# Designing a minibinder against a Hepatospora eriocheir protein

The target is a trafficking protein particle complex subunit from Hepatospora eriocheir.

Target sequence: MKSEIKEFYIVNESGNLIYSKTNKNLSKNDECILASSLTSLYEIAKEVLNSNNNSLFICMKENEISIYRTLTNLTFIFLAEGRVSENYFGKIYKKFSMCVLSNPFYNTNMTCDDFY

Starting binder sequence: SKYPIIIRFKDDDDAIILNNEKSKKKFKDKFKEYLGDDEDDEKLADEGMDYLDELNGGYDEDEDEDN

Predicted starting complex, target first:
């Protein structure tokens, strides 16, 4: 079951957008606003549902947003036609981890371009 | 159709189900309550809900008021 990723965002533990990949022609400021909105939605859903889980799925008619929060409070946000699986996220996170090991400034400038 | 929007954490039985404009407004009000009172926080809540509406195909004009 394949999910073709339409939009992908990484938000650091301070709430800052550190990576984006989207087909939309948004300004950087607009991308940051969107990422902050989605991160806040995650927090509100966690409070409303009183959940101890760190993976949130927003299911819509043709699209699904998959939000994975790591133990280090990084937030990975995916938009696709279906759910981005934990296995697929694991591959993305492994690539992210390798980029972090090679770039001590990842929190301010992410330099790895090919996650998928 | 722009409904439903189902928000659920992994392995949880409970979900937030936005299946009409009333439930969407209730969730949006919760969004604003969480973010606080200032105008910037309210705009953030509006942007989040607008994004979800756009993903569901934008406006659904079948919400007619038959009067």
């Amino acid at each position: 079951m394949k999910s073709e990723i339409k939009e992908f965002y990484i938000v650091n533990e301070s709430g800052n957008l550190i990576y984006s990949k989207t087909n939309k022609n948004l300004s950087k400021n607009d991308e940051c606003i969107l990422a902050s909105s989605l991160t806040s939605l995650y927090e509100i859903a966690k409070e409303v549902l009183n959940s101890n889980n760190n993976s949130l799925f927003i299911c819509m008619k043709e699209n699904e947003i998959s939000i994975y929060r790591t133990l280090t409070n990084l937030t990975f946000i995916f938009l696709a036609e279906g759910r981005v699986s934990e296995n697929y996220f694991g591959k993305i996170y492994k690539k992210f981890s390798m980029c972090v090991l090679s770039n001590p400034f990842y929190n301010t400038n992410m330099t790895c371009d090919d996650f998928y | 159709s722009k409904y439903p929007i189902i928000i659920r954490f992994k392995d949880d039985d409970d979900a937030i189900i936005l299946n009409n404009e009333k439930s969407k407004k209730k969730f949006k009000d919760k969004f604003k309550e969480y973010l606080g009172d200032d105008e910037d926080d309210e705009k953030l809540a509006d942007e989040g809900m607008d994004y979800l509406d756009e993903l569901n195909g934008g406006y659904d004009e079948d919400e007619d008021e038959d009067n």

All structures and outcomes here are computed predictions rather than measurements, and real binding may differ.

## The binder's helices

What happens when leucine 44, in the binder's second helix, is mutated to methionine?

The mutation is predicted to be neutral, so the starting binder remains the parent sequence. Leu44 rests against the target's Ile33, Ser36 and Ser37. Methionine, similarly hydrophobic but more flexible, gives up Ile33 while keeping both serines and the backbone hydrogen bond to Ser37, which may be why little changes.

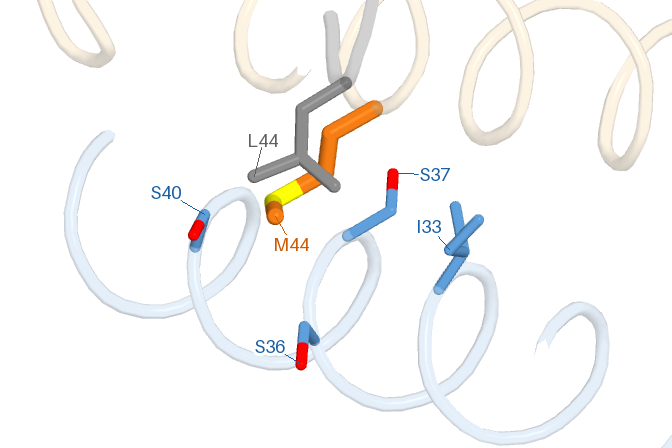
Leucine 44 to methionine, with the old side chain gray, the new one orange, and target Ile33, Ser36, Ser37 and Ser40 blue. Each close-up shows one of several predicted models, with close polar atoms joined by dashes; the text counts only contacts that most of the models share.

How does phenylalanine 31 to valine, in the first helix, affect the binder?

Predicted binding is about the same, and the mutation is not kept. The Phe31 ring spans the target's Ser40, Leu41 and Ile44, whereas the smaller valine reaches only Ile44. The ring's extra coverage appears to be dispensable.

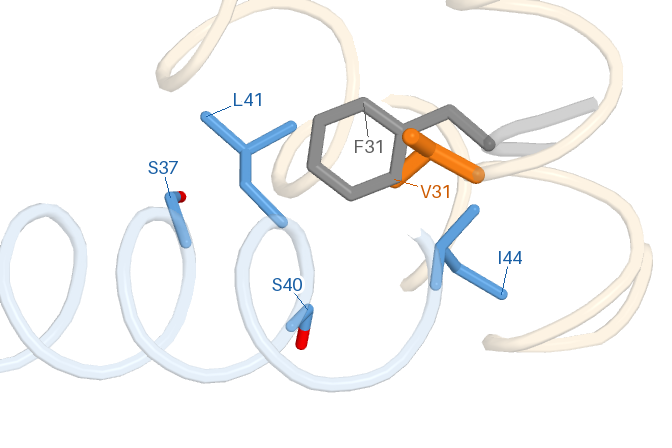
Phenylalanine 31 to valine, beside target Ser37, Ser40, Leu41 and Ile44.

## The first strand and its surroundings

What comes of combining two loop mutations, proline 4 to valine and aspartate 14 to lysine, with leucine 44 to methionine?

This design is predicted to bind more weakly and is dropped. Binder Lys14 settles against target Leu49, which the aspartate only grazed, while Val4 stays peripheral. The whole binder shifts: its Met44 has no lasting contact, and its Phe27 and Phe31 both leave target Ile44. Since Met44 alone is neutral, the loop mutations or their combination with it are the likelier cause.

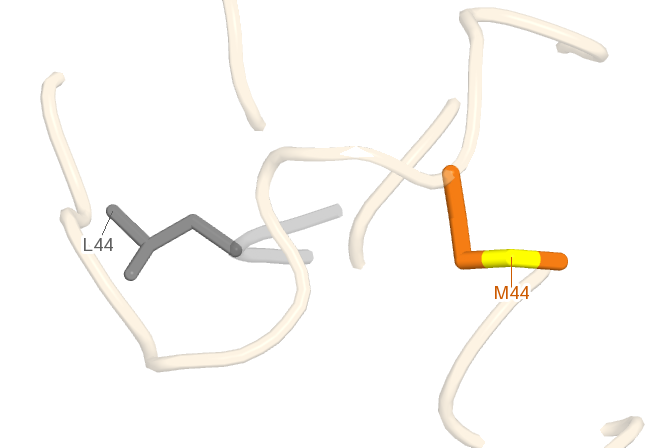
Leucine 44 to methionine, with the old binder superimposed on the new pose.

How does the binder fare with proline 4 to alanine, phenylalanine 9 to tyrosine and lysine 10 to arginine?

The combination is predicted to be strongly deleterious and is discarded. In the parent sequence, Phe9 on the first strand nestles among target Tyr42, Ala45, Leu49 and Leu56, and the adjacent Lys10 forms a salt bridge with target Glu86. A tyrosine hydroxyl might fit that pocket poorly, but the mutant cannot be placed reliably on the target, and no single mutation can be blamed.

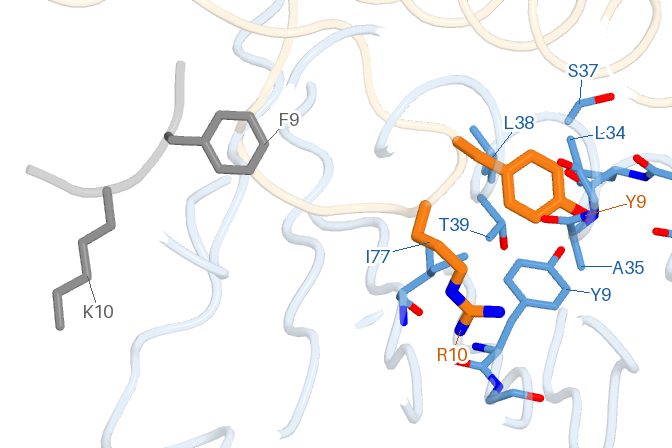
Phenylalanine 9 to tyrosine and lysine 10 to arginine, overlaid on the parent's pose, with target residues including Tyr9, Ile10 and Cys32 through Thr39.

## In and around the helices

What is the effect of glutamate 21 to lysine, in the binder's first helix?

The mutation is predicted to be beneficial, and this design becomes the parent sequence. Neither side chain keeps in contact with the target. Elsewhere, binder Tyr3 meets target Lys61 and binder Leu52 meets target Ile58, while the salt bridge from binder Glu54 to target Lys24 disappears. The charge reversal may act indirectly, but the contacts offer no clear explanation.

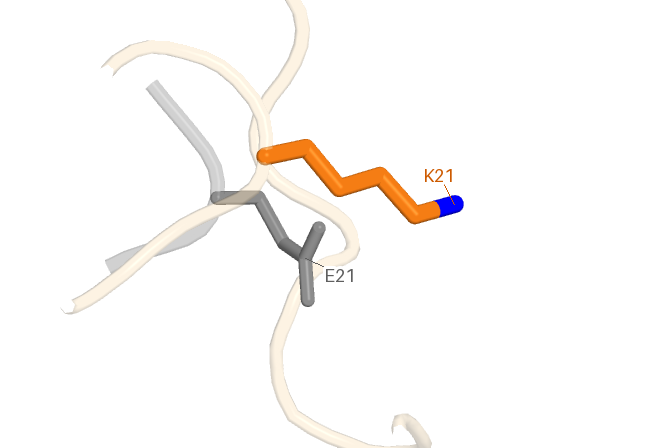
Glutamate 21 to lysine, with no target residue near enough to show.

What follows from isoleucine 5 to serine, alanine 15 to glutamate and leucine 44 to methionine together?

Weaker binding is predicted, so the parent sequence stands. Ile5, on the binder's first strand, lies against target Met60, which the small, polar serine only brushes. Position 15 remains at the fringe of target Leu49, and Met44 trades packing on target Ile33 for Ser36 and Ser37. The lost hydrophobic contact at position 5 is a plausible cause, though it is not tested alone.

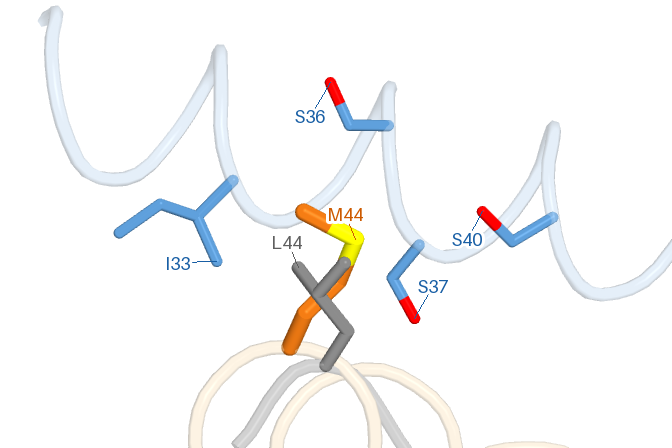
Leucine 44 to methionine, near target Ile33, Ser36, Ser37 and Ser40.

How do the helix mutations tyrosine 34 to phenylalanine, glutamate 47 to isoleucine and glycine 48 to alanine play out?

The design is predicted to bind more tightly, and all three join Lys21 in the parent sequence. Where binder Tyr34 leaned only on target Ile44, Phe34 also reaches the target's Glu43 and Glu47. In the binder's second helix, position 47 moves from target Ile33 to Leu34 and Ser37, and Ala48 presses on target Ser37, which glycine scarcely reached.

Each mutation presents a more nonpolar surface to the target's helix, and alanine generally stabilizes a helix better than glycine. Both effects may help, but the credit belongs to the set.

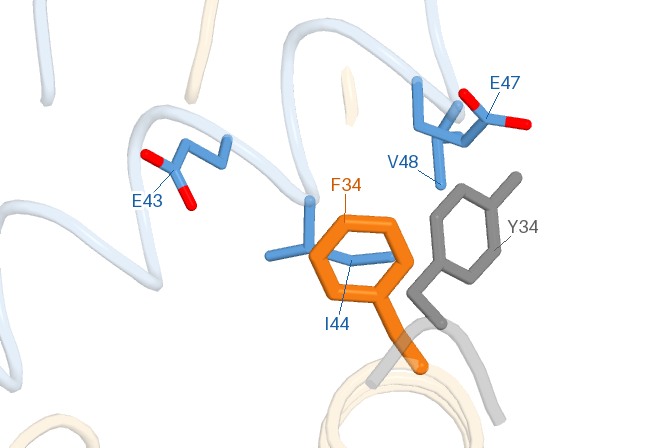
Tyrosine 34 to phenylalanine, facing target Glu43, Ile44, Glu47 and Val48.

## The strands, loops and aromatic contacts

Does proline 4 to valine change anything on its own?

It is predicted to be deleterious, and proline stays. Both residues, just ahead of the binder's first strand, merely skim the target around Cys59 and Met60. Farther away, binder Phe34 loses target Glu47 and binder Leu52 loses target Met60. Proline's rigid backbone may help position the strand, and its loss could have contributed to the earlier results with valine or alanine here.

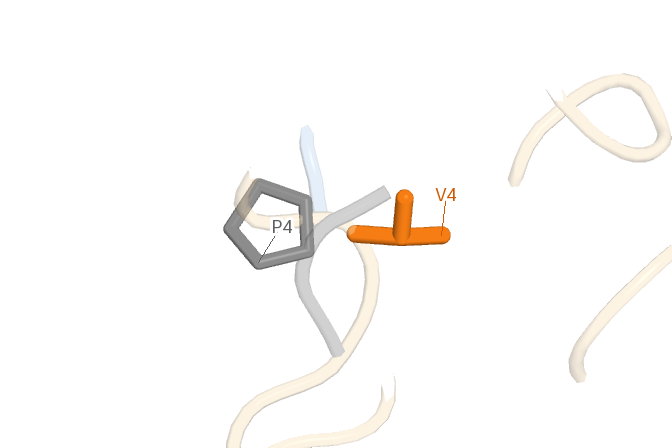
Proline 4 to valine, with no target residue within drawing range.

What results from aspartate 11 to serine, isoleucine 16 to alanine and tyrosine 51 to glutamate?

Binding is predicted to be far weaker, and the design is set aside. It has no dependable modelled pose, so only the parent's contacts offer clues. Loop residue Asp11 hardly meets target Asn53, but Ile16, on the second strand, covers target Ala45, Val48 and Leu49. Tyr51, on the second helix, hydrogen bonds to target Glu7 and lies against Leu34, Leu38 and Ile65. Alanine would probably uncover the first patch, while glutamate would put a negative charge beside Glu7 and its nonpolar neighbors.

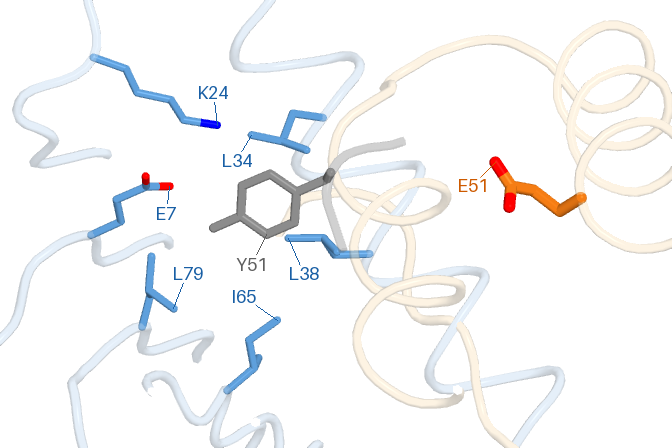
Tyrosine 51 to glutamate, overlaid on the parent's pose, with target Glu7, Lys24, Leu34, Leu38, Ile65 and Leu79.

Where do serine 1 to asparagine, proline 4 to valine and arginine 8 to glutamine leave the binder?

It is predicted to bind more weakly, and none of these is retained. Position 1 loses a faint touch on target Lys61. Gln8 preserves the first strand's backbone hydrogen bond with target Phe57, a bond that needs no particular side chain. Valine 4 is unfavorable alone and could account for the result.

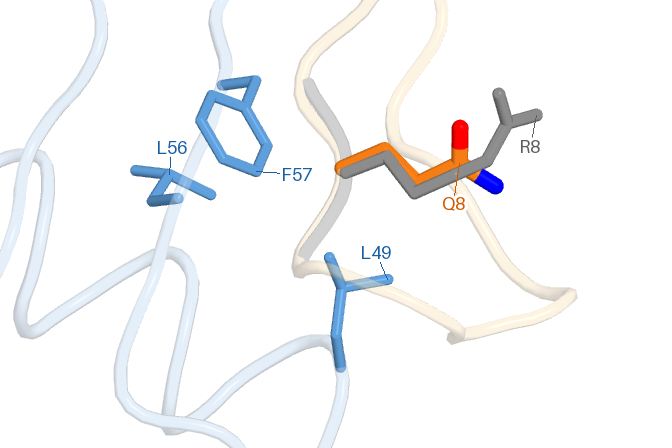
Arginine 8 to glutamine, alongside target Leu49, Leu56 and Phe57.

What do phenylalanine 9 to histidine, lysine 10 to glutamine and alanine 15 to tryptophan do together?

They are predicted to be deleterious and are not carried forward. The smaller, more polar His9 hydrogen bonds to the backbone of target Ser55 but loses much of the pocket, including Tyr42, Ala45 and Leu56. Gln10 still touches target Phe57 but lacks the salt bridge to Glu86 and the backbone bonds to Asn53 and Ser55. Trp15, for all its bulk, only grazes target Leu49, so positions 9 and 10 are the likelier causes.

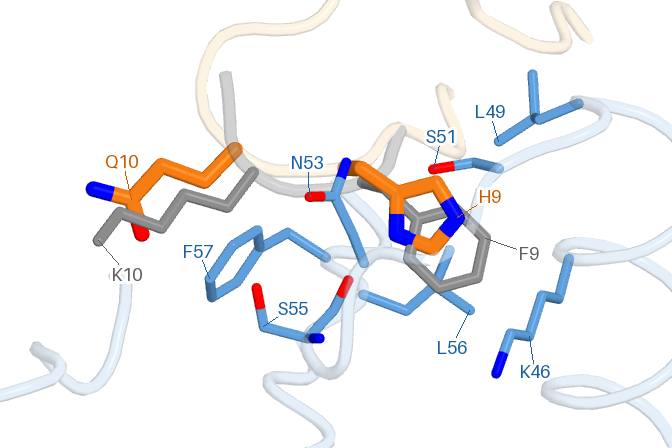
Phenylalanine 9 to histidine and lysine 10 to glutamine, among target residues including Leu49, Ser51, Asn53, Ser55 and Phe57.

How does a design with serine 1 to alanine, phenylalanine 9 to glutamine and isoleucine 16 to threonine compare?

It is predicted to bind much more weakly, leaving the parent sequence unchanged. Gln9 reaches the target's polar Ser51 and Asn53 but none of the pocket's hydrophobic lining. Thr16 largely withdraws from target Ala45, Val48 and Leu49, and Ala1 makes no stable contact. Binder Lys10 also loses its backbone bonds to target Asn53 and Ser55. Stripping nonpolar bulk from positions 9 and 16 probably loosens this whole region.

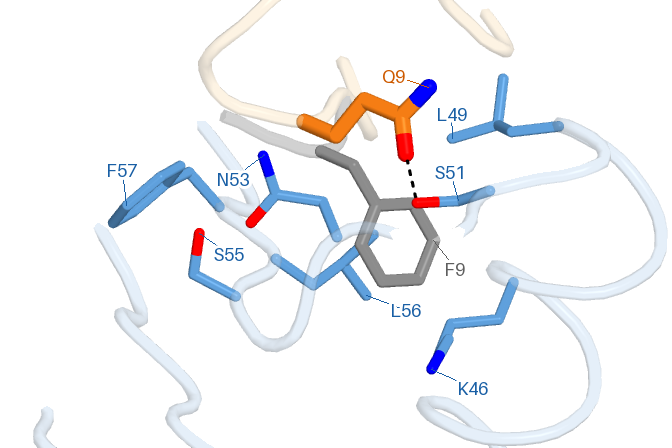
Phenylalanine 9 to glutamine, with target residues including Lys46, Leu49, Ser51, Asn53 and Leu56.

What about proline 4 to phenylalanine, isoleucine 5 to phenylalanine and isoleucine 16 to methionine?

This set is predicted to be strongly deleterious and is rejected. Phe4 stays peripheral, Phe5 still meets target Met60, and Met16 covers the same target residues as isoleucine. Only the contact between binder Phe9 and target Asn54 disappears, which hardly explains so large an effect. Losing proline and two strand-favoring isoleucines may instead unsettle the binder's own structure.

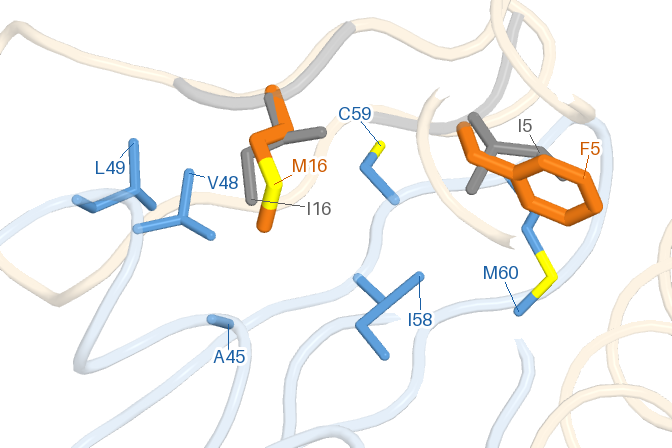
Isoleucine 16 to methionine and isoleucine 5 to phenylalanine, with target Ala45, Val48, Leu49, Ile58, Cys59 and Met60.

## The rim of the interface and beyond

How does the binder respond to lysine 10 to arginine, phenylalanine 34 to glutamine and leucine 44 to valine?

The prediction is weaker binding, so the parent sequence is kept. Arg10 reproduces lysine's contacts, including the salt bridge with target Glu86. Gln34 keeps target Ile44 but loses Glu43 and Glu47, and Val44 touches target Ser37 without the backbone hydrogen bond. The helix mutations therefore look more responsible, although neither is isolated.

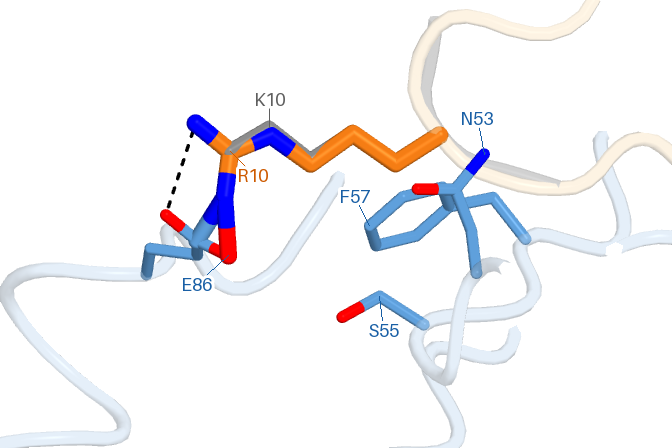
Lysine 10 to arginine, beside target Asn53, Ser55, Phe57 and Glu86.

What does aspartate 66 to glutamate do in the binder's tail?

It is predicted to be neutral and is not adopted. Neither residue engages the target in a sustained way, and the negative charge is conserved.

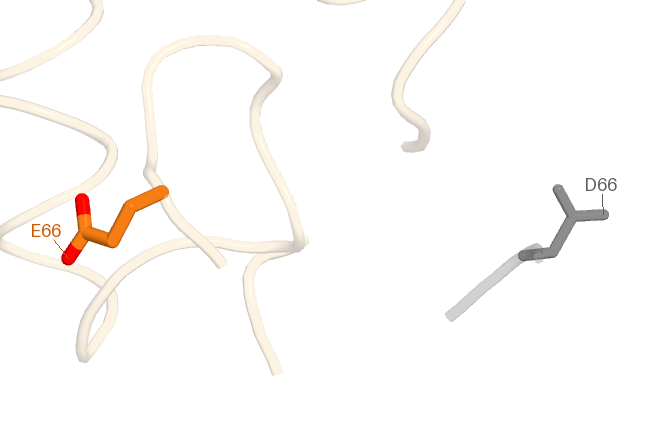
Aspartate 66 to glutamate, with the old binder superimposed on the new pose.

What is the effect of alanine 15 to valine, in the loop before the binder's second strand?

Predicted binding is essentially unchanged, and alanine remains. Both residues only brush target Leu49, as glutamate and tryptophan do, suggesting that this position has little access to the target.

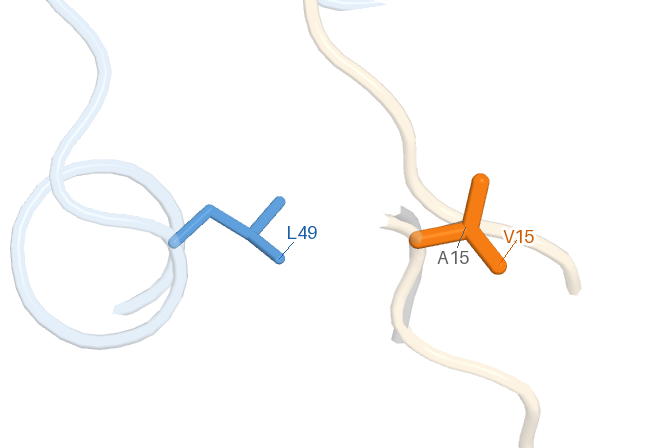
Alanine 15 to valine, near target Leu49.

## The whole interface

The best design is predicted to bind more tightly than the starting binder. It carries glutamate 21 to lysine, tyrosine 34 to phenylalanine, glutamate 47 to isoleucine and glycine 48 to alanine.

Final binder sequence: SKYPIIIRFKDDDDAIILNNKKSKKKFKDKFKEFLGDDEDDEKLADIAMDYLDELNGGYDEDEDEDN

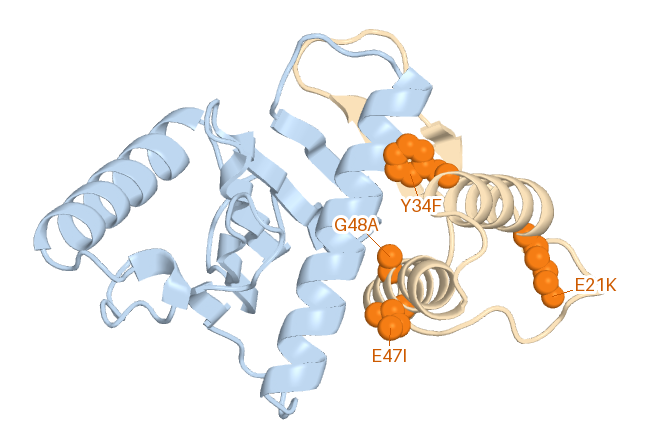
The final complex, with the target pale blue, the binder pale orange, and side chains that differ from the start as orange spheres.

The predictions favor a binder that pairs its backbone with the target's strand, joining binder residues 6, 8 and 10 to target Cys59, Phe57 and Ser55. Around this pairing they favor hydrophobic side chains: Phe9 in the pocket lined by target Tyr42, Ala45, Leu49 and Leu56, Ile16 over target Val48 and Leu49, and Ile5 on target Met60. A positive charge at binder position 10 complements target Glu86.

Along the target's helix, they favor the binder's nonpolar Phe34, Ile47 and Ala48 as a group, with Tyr51 supplying both ring packing and a hydrogen bond to target Glu7. Binder Lys21 is preferred for reasons the contacts do not reveal, while Val15, Val31, Met44 and Glu66 are each tolerated.

The predictions argue against replacing binder Pro4, despite its minimal contact. They also disfavor smaller or more polar residues at binder positions 5, 9, 16, 34 and 51, though that evidence comes only from combined mutations.